# Mutating a nanobody against a LAGLIDADG homing endonuclease domain protein

Target sequence: MARRAGRLHVAGAMLYWAEGDKGSRNSARLTNSDPDLLVMFVRFLRTYFELPNEKLRVTCNLFADHLDRQVEIEQFWLDLLELPRTCLCKSSVNVYSKYSQKKRRNKLPYGTTRVGVNSTQVVQSIYGSIQEYGGFERPDWLD

Starting nanobody: EVQLVESGGGLVQAGGSLRLSCVASGITLGDGLIAWYRQPPGNERDWVATIYKKIIAYADSVKGRFTVSRDNAKNTLYLQMNSLEPEDTATYYCWDLDYLIWGQGTLVTVSS

Predicted complex (target, then binder):
């Protein structure tokens, strides 16, 4: 059970400002390869919104050289985020990546993963927090 | 006071080993998420390794050479670094998610 940690609220909003998808009014989505950032985002969502697991969606984005490890990588993300497999969407595979396999695999050990929630209330709250903490206004975010 | 203090850095020859420690005070590490990051000279801070409950994850560049562990009785996170390469030269930081704090860092220099 988390209290209202003011630091986590600021951190989560700033993370979303830096890395989140700002193109939607009804879905909050963050994609990253850094496990710590995804755990922080899920912790932020759980702490400040009462979201059942059914509202969270996980999509793993894999490269061709990850295919032999697909089930392992998917389970790593689900375990790390403490989410059941029912939250897992069909994984995406970039097949042409095998031509740069060595570079990408060495930098992205678990591919990238997107965590999202479809909720206008969540999106509006995040955008409002970003504007408040950032000291600016984007009225087109909140309409 | 809540803080994380890293130690164990120093100068080492390529191929050598070092063990870094991160001692937490004012907080209890428990089974929370705590991680190692590193910042090479003139570069951005990069993720190295994470331990969260029983889950351990490594960046590909260190997998097989570095081992992270946690000793909750000593409230300490460790990073065992073997087979060090000059590219491992960096200031190493520990980071705790629950309290959103960083340590001050410990410098590791790996010479050819």
């Amino acid at each position: 059970m988390a209290r209202r940690a003011g630091r986590l609220h600021v951190a989560g909003a700033m993370l979303y400002w830096a890395e989140g998808d700002k193109g939607s009014r009804n879905s909050a989505r963050l994609t990253n390869s850094d496990p710590d950032l995804l755990v922080m985002f899920v912790r932020f969502l759980r702490t400040y919104f009462e979201l059942p697991n059914e509202k969270l969606r996980v999509t793993c984005n894999l490269f061709a050289d990850h295919l032999d490890r697909q089930v392992e990588i998917e389970q790593f993300w689900l375990d790390l985020l403490e989410l059941p497999r029912t939250c897992l969407c069909k994984s995406s595979v970039n097949v042409y990546s095998k031509y740069s396999q060595k570079k990408r695999r060495n930098k992205l050990p678990y591919g990238t993963t997107r965590v999202g929630v479809n909720s206008t209330q969540v999106v509006q709250s995040i955008y409002g927090s970003i504007q408040e903490y950032g000291g600016f206004e984007r009225p087109d975010w909140l309409d | 006071e809540v803080q994380l203090v890293e130690s164990g850095g120093g100068l080492v020859q390529a191929g050598g080993s070092l063990r870094l420690s991160c001692v937490a005070s004012g907080i209890t590490l428990g089974d929370g998420l705590i991680a190692w990051y590193r910042q090479p000279p003139g570069n951005e801070r990069d993720w190295v390794a994470t331990i969260y409950k029983k889950i351990i994850a490594y960046a590909d560049s260190v997998k097989g050479r570095f081992t992270v562990s946690r000793d909750n009785a000593k409230n300490t996170l460790y990073l065992q670094m073997n087979s060090l390469e000059p590219e491992d030269t960096a200031t190493y930081y520990c980071w705790d998610l629950d309290y959103l704090i960083w340590g001050q860092g410990t410098l590791v220099t790996v010479s050819s």

The target was a homing endonuclease LAGLIDADG domain-containing protein from Actinomycetota. Its largely helical site mixed hydrophobic residues, including Val39, Met40, Phe76 and Leu80, with charged ones, including Arg7, Asp36, Arg43 and Glu82. The nanobody met it with all three CDR loops and part of its framework. Residues are numbered sequentially along each chain, not by an antibody scheme.

All structures and effects on binding came from computer modelling, with nothing measured at the bench. Each candidate was made from the running best, initially the starting nanobody, and compared with it.

## CDR2 and CDR1 around target Glu82 and Asp36

The first candidate had glycine in place of Tyr52, a CDR2 residue that hydrogen-bonded to target Glu82. Computed binding went down sharply. The nanobody could no longer be placed reliably on the target, perhaps because glycine both removed the ring's bulk and loosened the loop.

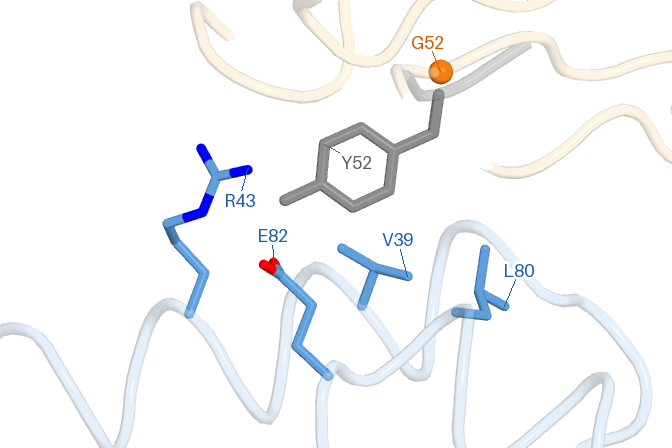
Glycine in place of Tyr52, overlaid on the earlier pose, with the old side chain gray, the new residue orange and target Val39, Arg43, Leu80 and Glu82 blue. Throughout, dashed lines are the polar contacts of just the one model drawn; only those that persist from model to model count as bonds in the text.

In CDR1, phenylalanine was tried in place of Leu33, which rested against target Asp36 and Val39. This candidate was expected to be a much weaker binder, and its position was too uncertain to assign contacts. Both side chains are hydrophobic, so the likelier problem was the ring's size and shape.

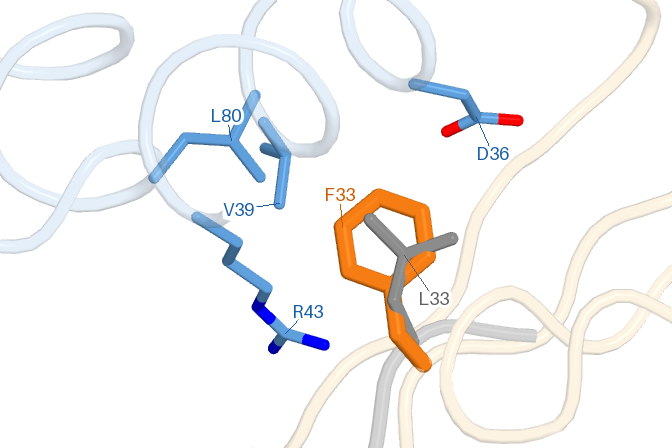
Phenylalanine in place of Leu33, with target Asp36, Val39, Arg43 and Leu80.

## CDR3 along the target helices

Next came glutamate in place of Asp98, which formed a salt bridge with target Arg43. The modelled interface deteriorated badly, leaving no dependable arrangement of the complex. Glutamate keeps the charge but adds a methylene, which suggests that this position needed aspartate's particular geometry.

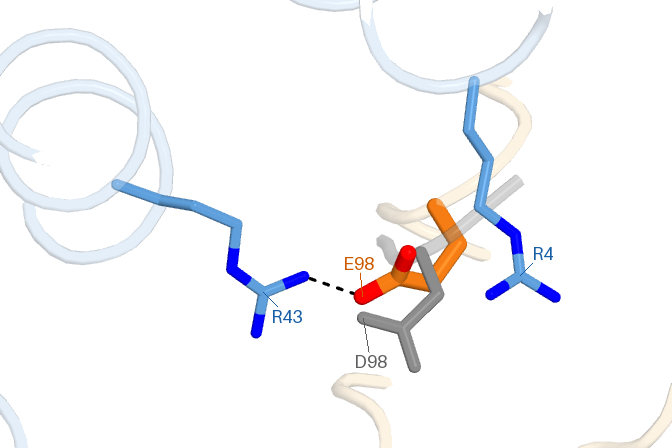
Glutamate in place of Asp98, with target Arg4 and Arg43.

Another candidate put arginine in place of Trp95, whose indole lay against target Asp36 and Met40. The mutation was predicted to be very harmful. No trustworthy binding mode emerged, and a plausible cause was the exchange of a broad, rigid packing surface for a charged chain.

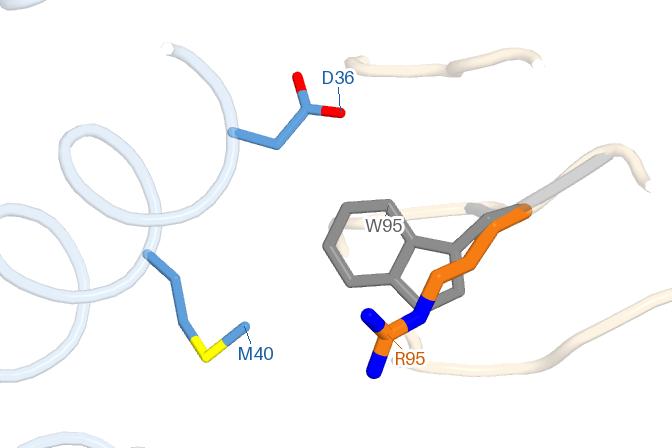
Arginine in place of Trp95, overlaid on the earlier pose beside target Asp36 and Met40.

Lysine was then tested in place of Leu97, which nestled among target Val39, Met40 and Arg43. The modelled interaction got far weaker, and the new contacts could not be established. Lysine probably suited this spot poorly because it would bring a positive charge close to both hydrophobic side chains and an arginine.

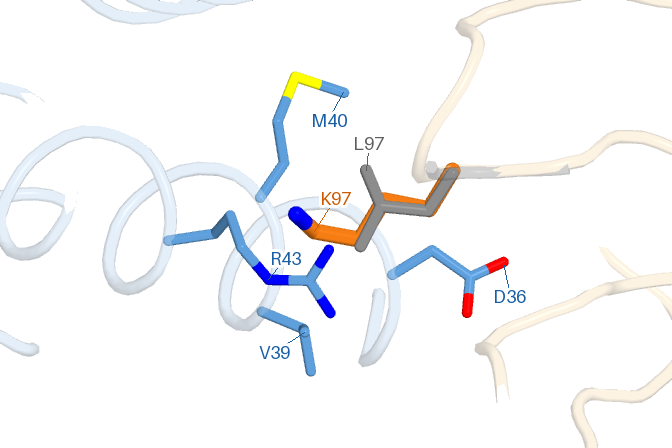
Lysine in place of Leu97, overlaid on the earlier pose beside target Asp36, Val39, Met40 and Arg43.

Serine in place of Leu100 changed a residue that leaned on target Arg7 and Leu8 and hydrogen-bonded to that arginine through its backbone. Computed binding fell steeply, with no convincing placement of the nanobody. Serine has the same backbone groups to offer, so the loss of leucine's hydrophobic packing was the more likely explanation.

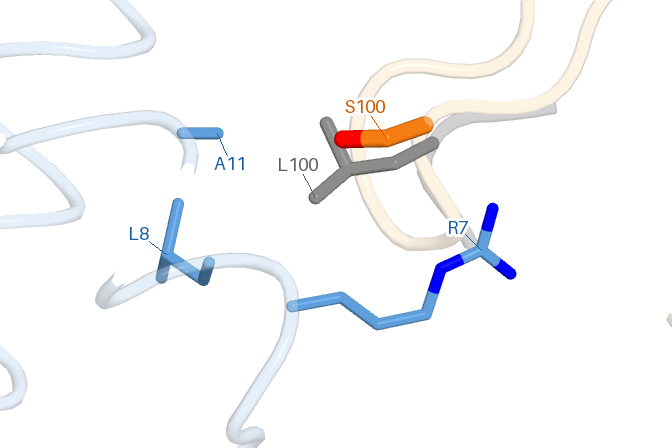
Serine in place of Leu100, overlaid on the earlier pose beside target Arg7, Leu8 and Ala11.

## CDR2 beside target Glu82

The next mutation put histidine in place of Tyr52, the hydrogen-bond partner of target Glu82. It was predicted to be harmless but brought no gain, so the starting nanobody remained the running best. His52 only grazed target Val39, Arg43, Leu80 and Glu82, without the hydrogen bond. Taken with the glycine result, this suggested that a ring, or simply a substantial side chain, mattered more than that bond.

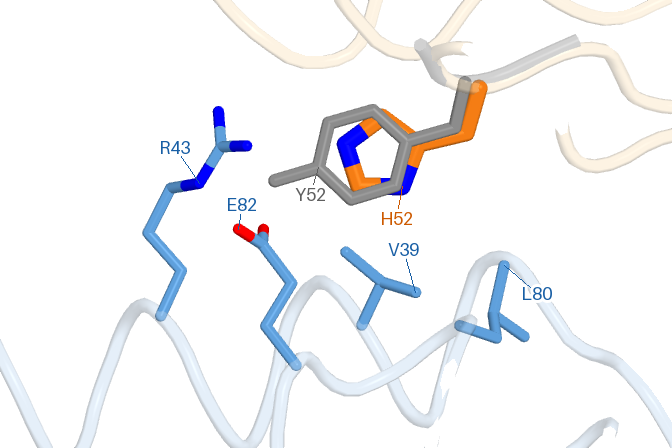
Histidine in place of Tyr52, with target Val39, Arg43, Leu80 and Glu82.

## CDR3 beside target Arg7

Glutamate was tried in place of Tyr99, which made a backbone hydrogen bond to target Arg7. The modelled interface improved, and this candidate became the running best. Glu99 kept the backbone bond and added a salt bridge to the same arginine. The gain probably came from setting a negative side chain beside a positive one.

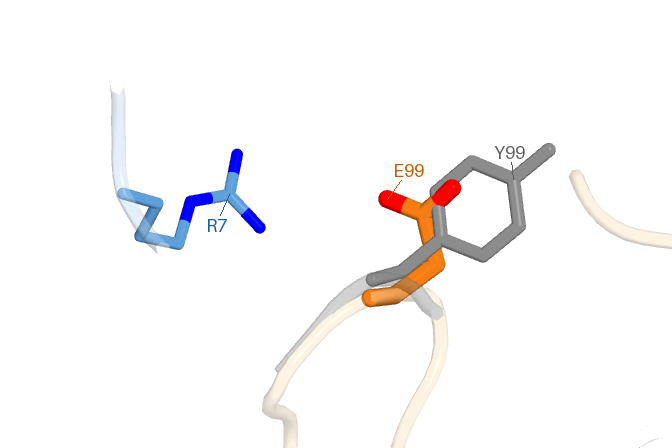
Glutamate in place of Tyr99, with target Arg7.

With Glu99 carried forward, glutamine went in place of Ile101, which only brushed target Arg7. Computed binding stayed about level, and the mutation was not kept. Gln101 made similarly faint contact, so this position apparently lay too far toward the edge for its polarity to matter much.

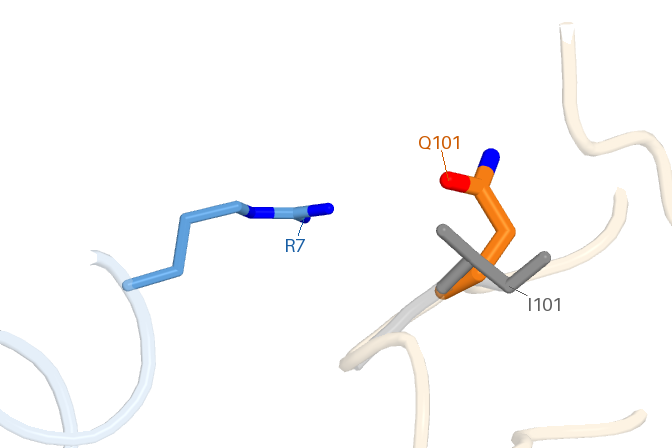
Glutamine in place of Ile101, with target Arg7.

## CDR2 and CDR3 opposite the target's acidic residues

Isoleucine in place of Lys53 altered the CDR2 residue that formed a salt bridge with target Glu82. The result was expected to be a far weaker binder than the running best. The nanobody sat differently on the target, and Ile53 found no consistent partner. The lost charge pair may have helped hold the original orientation.

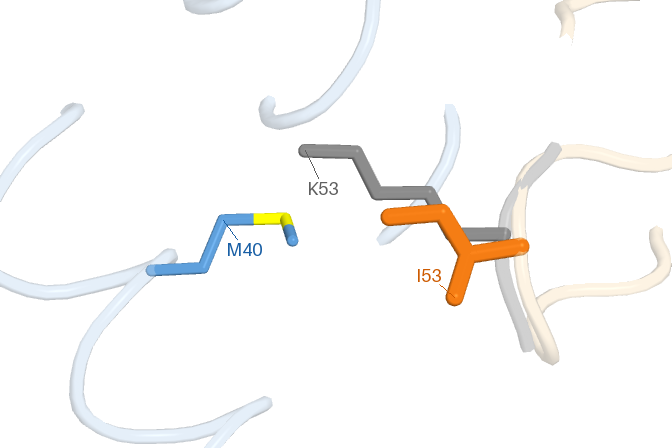
Isoleucine in place of Lys53, with target Met40 and the earlier binder overlaid on the new pose.

Back in CDR3, aspartate was put in place of Trp95, the residue lying on target Asp36 and Met40. The modelled interaction weakened greatly. Asp95 did form a salt bridge with target Arg7, but in a different binding arrangement, so a new charge pair was not in itself evidence of progress. Side chains of either charge had now fared poorly here, pointing to a need for tryptophan's large, mostly nonpolar surface.

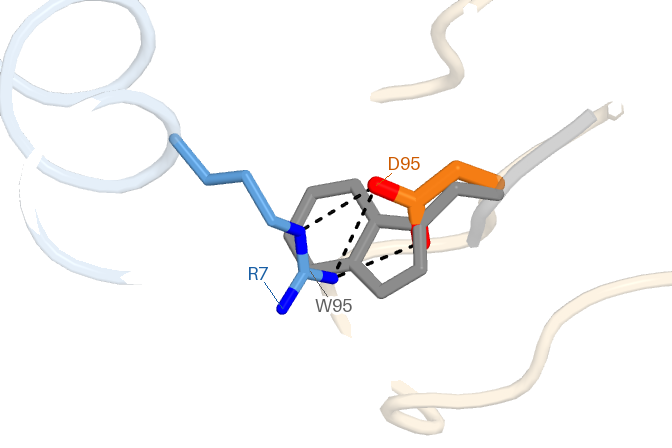
Aspartate in place of Trp95, with target Arg7 and the earlier binder overlaid on the new pose.

## CDR2 across target Phe76, Asp36 and Tyr110

Another candidate carried phenylalanine in place of Ile55, which fitted against target Phe76, Asp79 and Leu80. Computed binding dropped a long way, and the geometry of the complex became uncertain. As at binder position 33, a space that accommodated an aliphatic side chain may have been too tight for an aromatic ring.

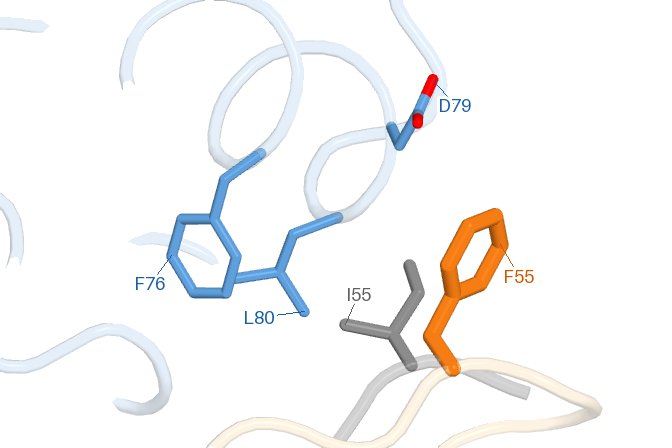
Phenylalanine in place of Ile55, with target Phe76, Asp79 and Leu80.

Isoleucine was tested in place of Thr50, which both pressed against and hydrogen-bonded to target Asp36. This was predicted to be severely harmful, and no reliable contacts could be read. Isoleucine branches like threonine but is larger and lacks the hydroxyl, so it probably crowded the target carboxylate while depriving it of a partner.

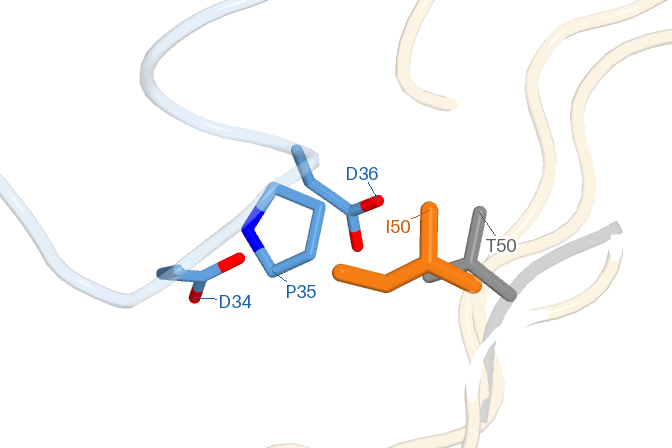
Isoleucine in place of Thr50, overlaid on the earlier pose beside target Asp34, Pro35 and Asp36.

Histidine went in place of Tyr58, which made only glancing contact with target Pro109 and Tyr110. Computed binding went up, and this candidate, carrying both His58 and Glu99, became the running best. His58 touched the same target residues just as lightly, so the contacts did not explain the gain.

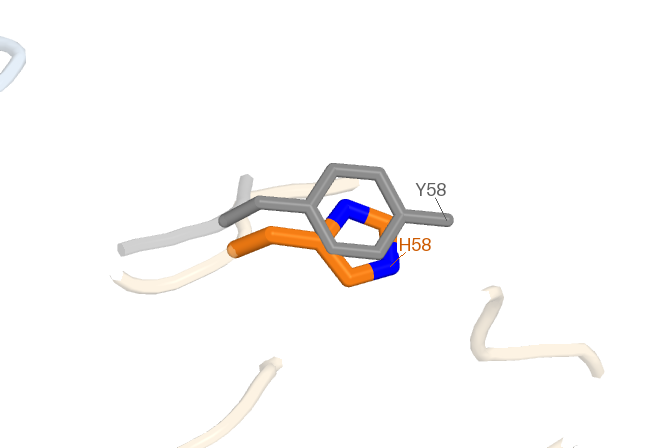
Histidine in place of Tyr58, with no target residue near enough to be drawn.

Tyrosine was then tried in place of Thr50, which sat against target Asp36 and hydrogen-bonded to it. The modelled interface deteriorated drastically, and the mutation was dropped. The nanobody had no well-defined position on the target. Tyrosine has a hydroxyl, but at the far end of a large ring, so both substitutions here were consistent with a need for a small polar side chain.

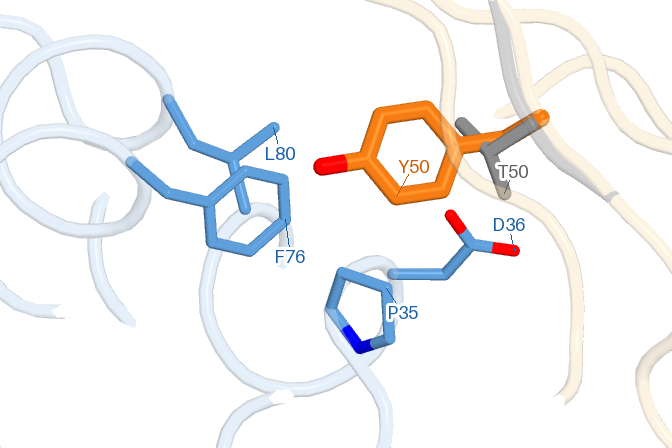
Tyrosine in place of Thr50, overlaid on the earlier pose beside target Pro35, Asp36, Phe76 and Leu80.

## The whole interface

The best design overall was: EVQLVESGGGLVQAGGSLRLSCVASGITLGDGLIAWYRQPPGNERDWVATIYKKIIAHADSVKGRFTVSRDNAKNTLYLQMNSLEPEDTATYYCWDLDELIWGQGTLVTVSS

It had histidine in place of Tyr58 and glutamate in place of Tyr99, and was expected to be a much stronger binder than the starting nanobody, although its interface was predicted with only moderate confidence. In this complex Glu99 kept its backbone hydrogen bond to target Arg7, but the salt bridge was not seen, which left the charge explanation tentative. Binder Leu100 lay against target Arg7, Leu8 and Ala11, without its earlier backbone bond.

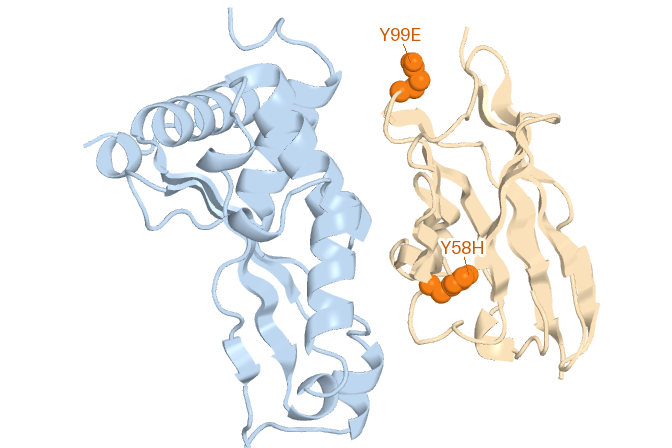
The whole final complex, with the target pale blue, the binder pale orange and the mutated side chains, His58 and Glu99, as orange spheres.

Against this target, the predictions favored closely fitted hydrophobic side chains. On the binder, that meant a large aromatic at 95 over target Asp36 and Met40, and aliphatic residues at 33 and 97 around target Val39, at 55 against target Phe76 and Leu80, and at 100 beside target Leu8.

Among the binder's polar contacts, they favored a small hydrogen-bond donor at 50 for target Asp36, lysine at 53 for target Glu82, aspartate at 98 for target Arg43, and glutamate at 99 near target Arg7. Binder position 52 accepted tyrosine or histidine, while 58 did better with histidine for unclear reasons. Framework residues, including Tyr37, Trp47 and Asp60, also met the target but were never varied.

The binder changes that the predictions argued against were extra bulk at 33, 50 or 55, extra length at 98, either charge at 95, a positive charge at 97, loss of the charge at 53, and a very small residue at 52 or 100.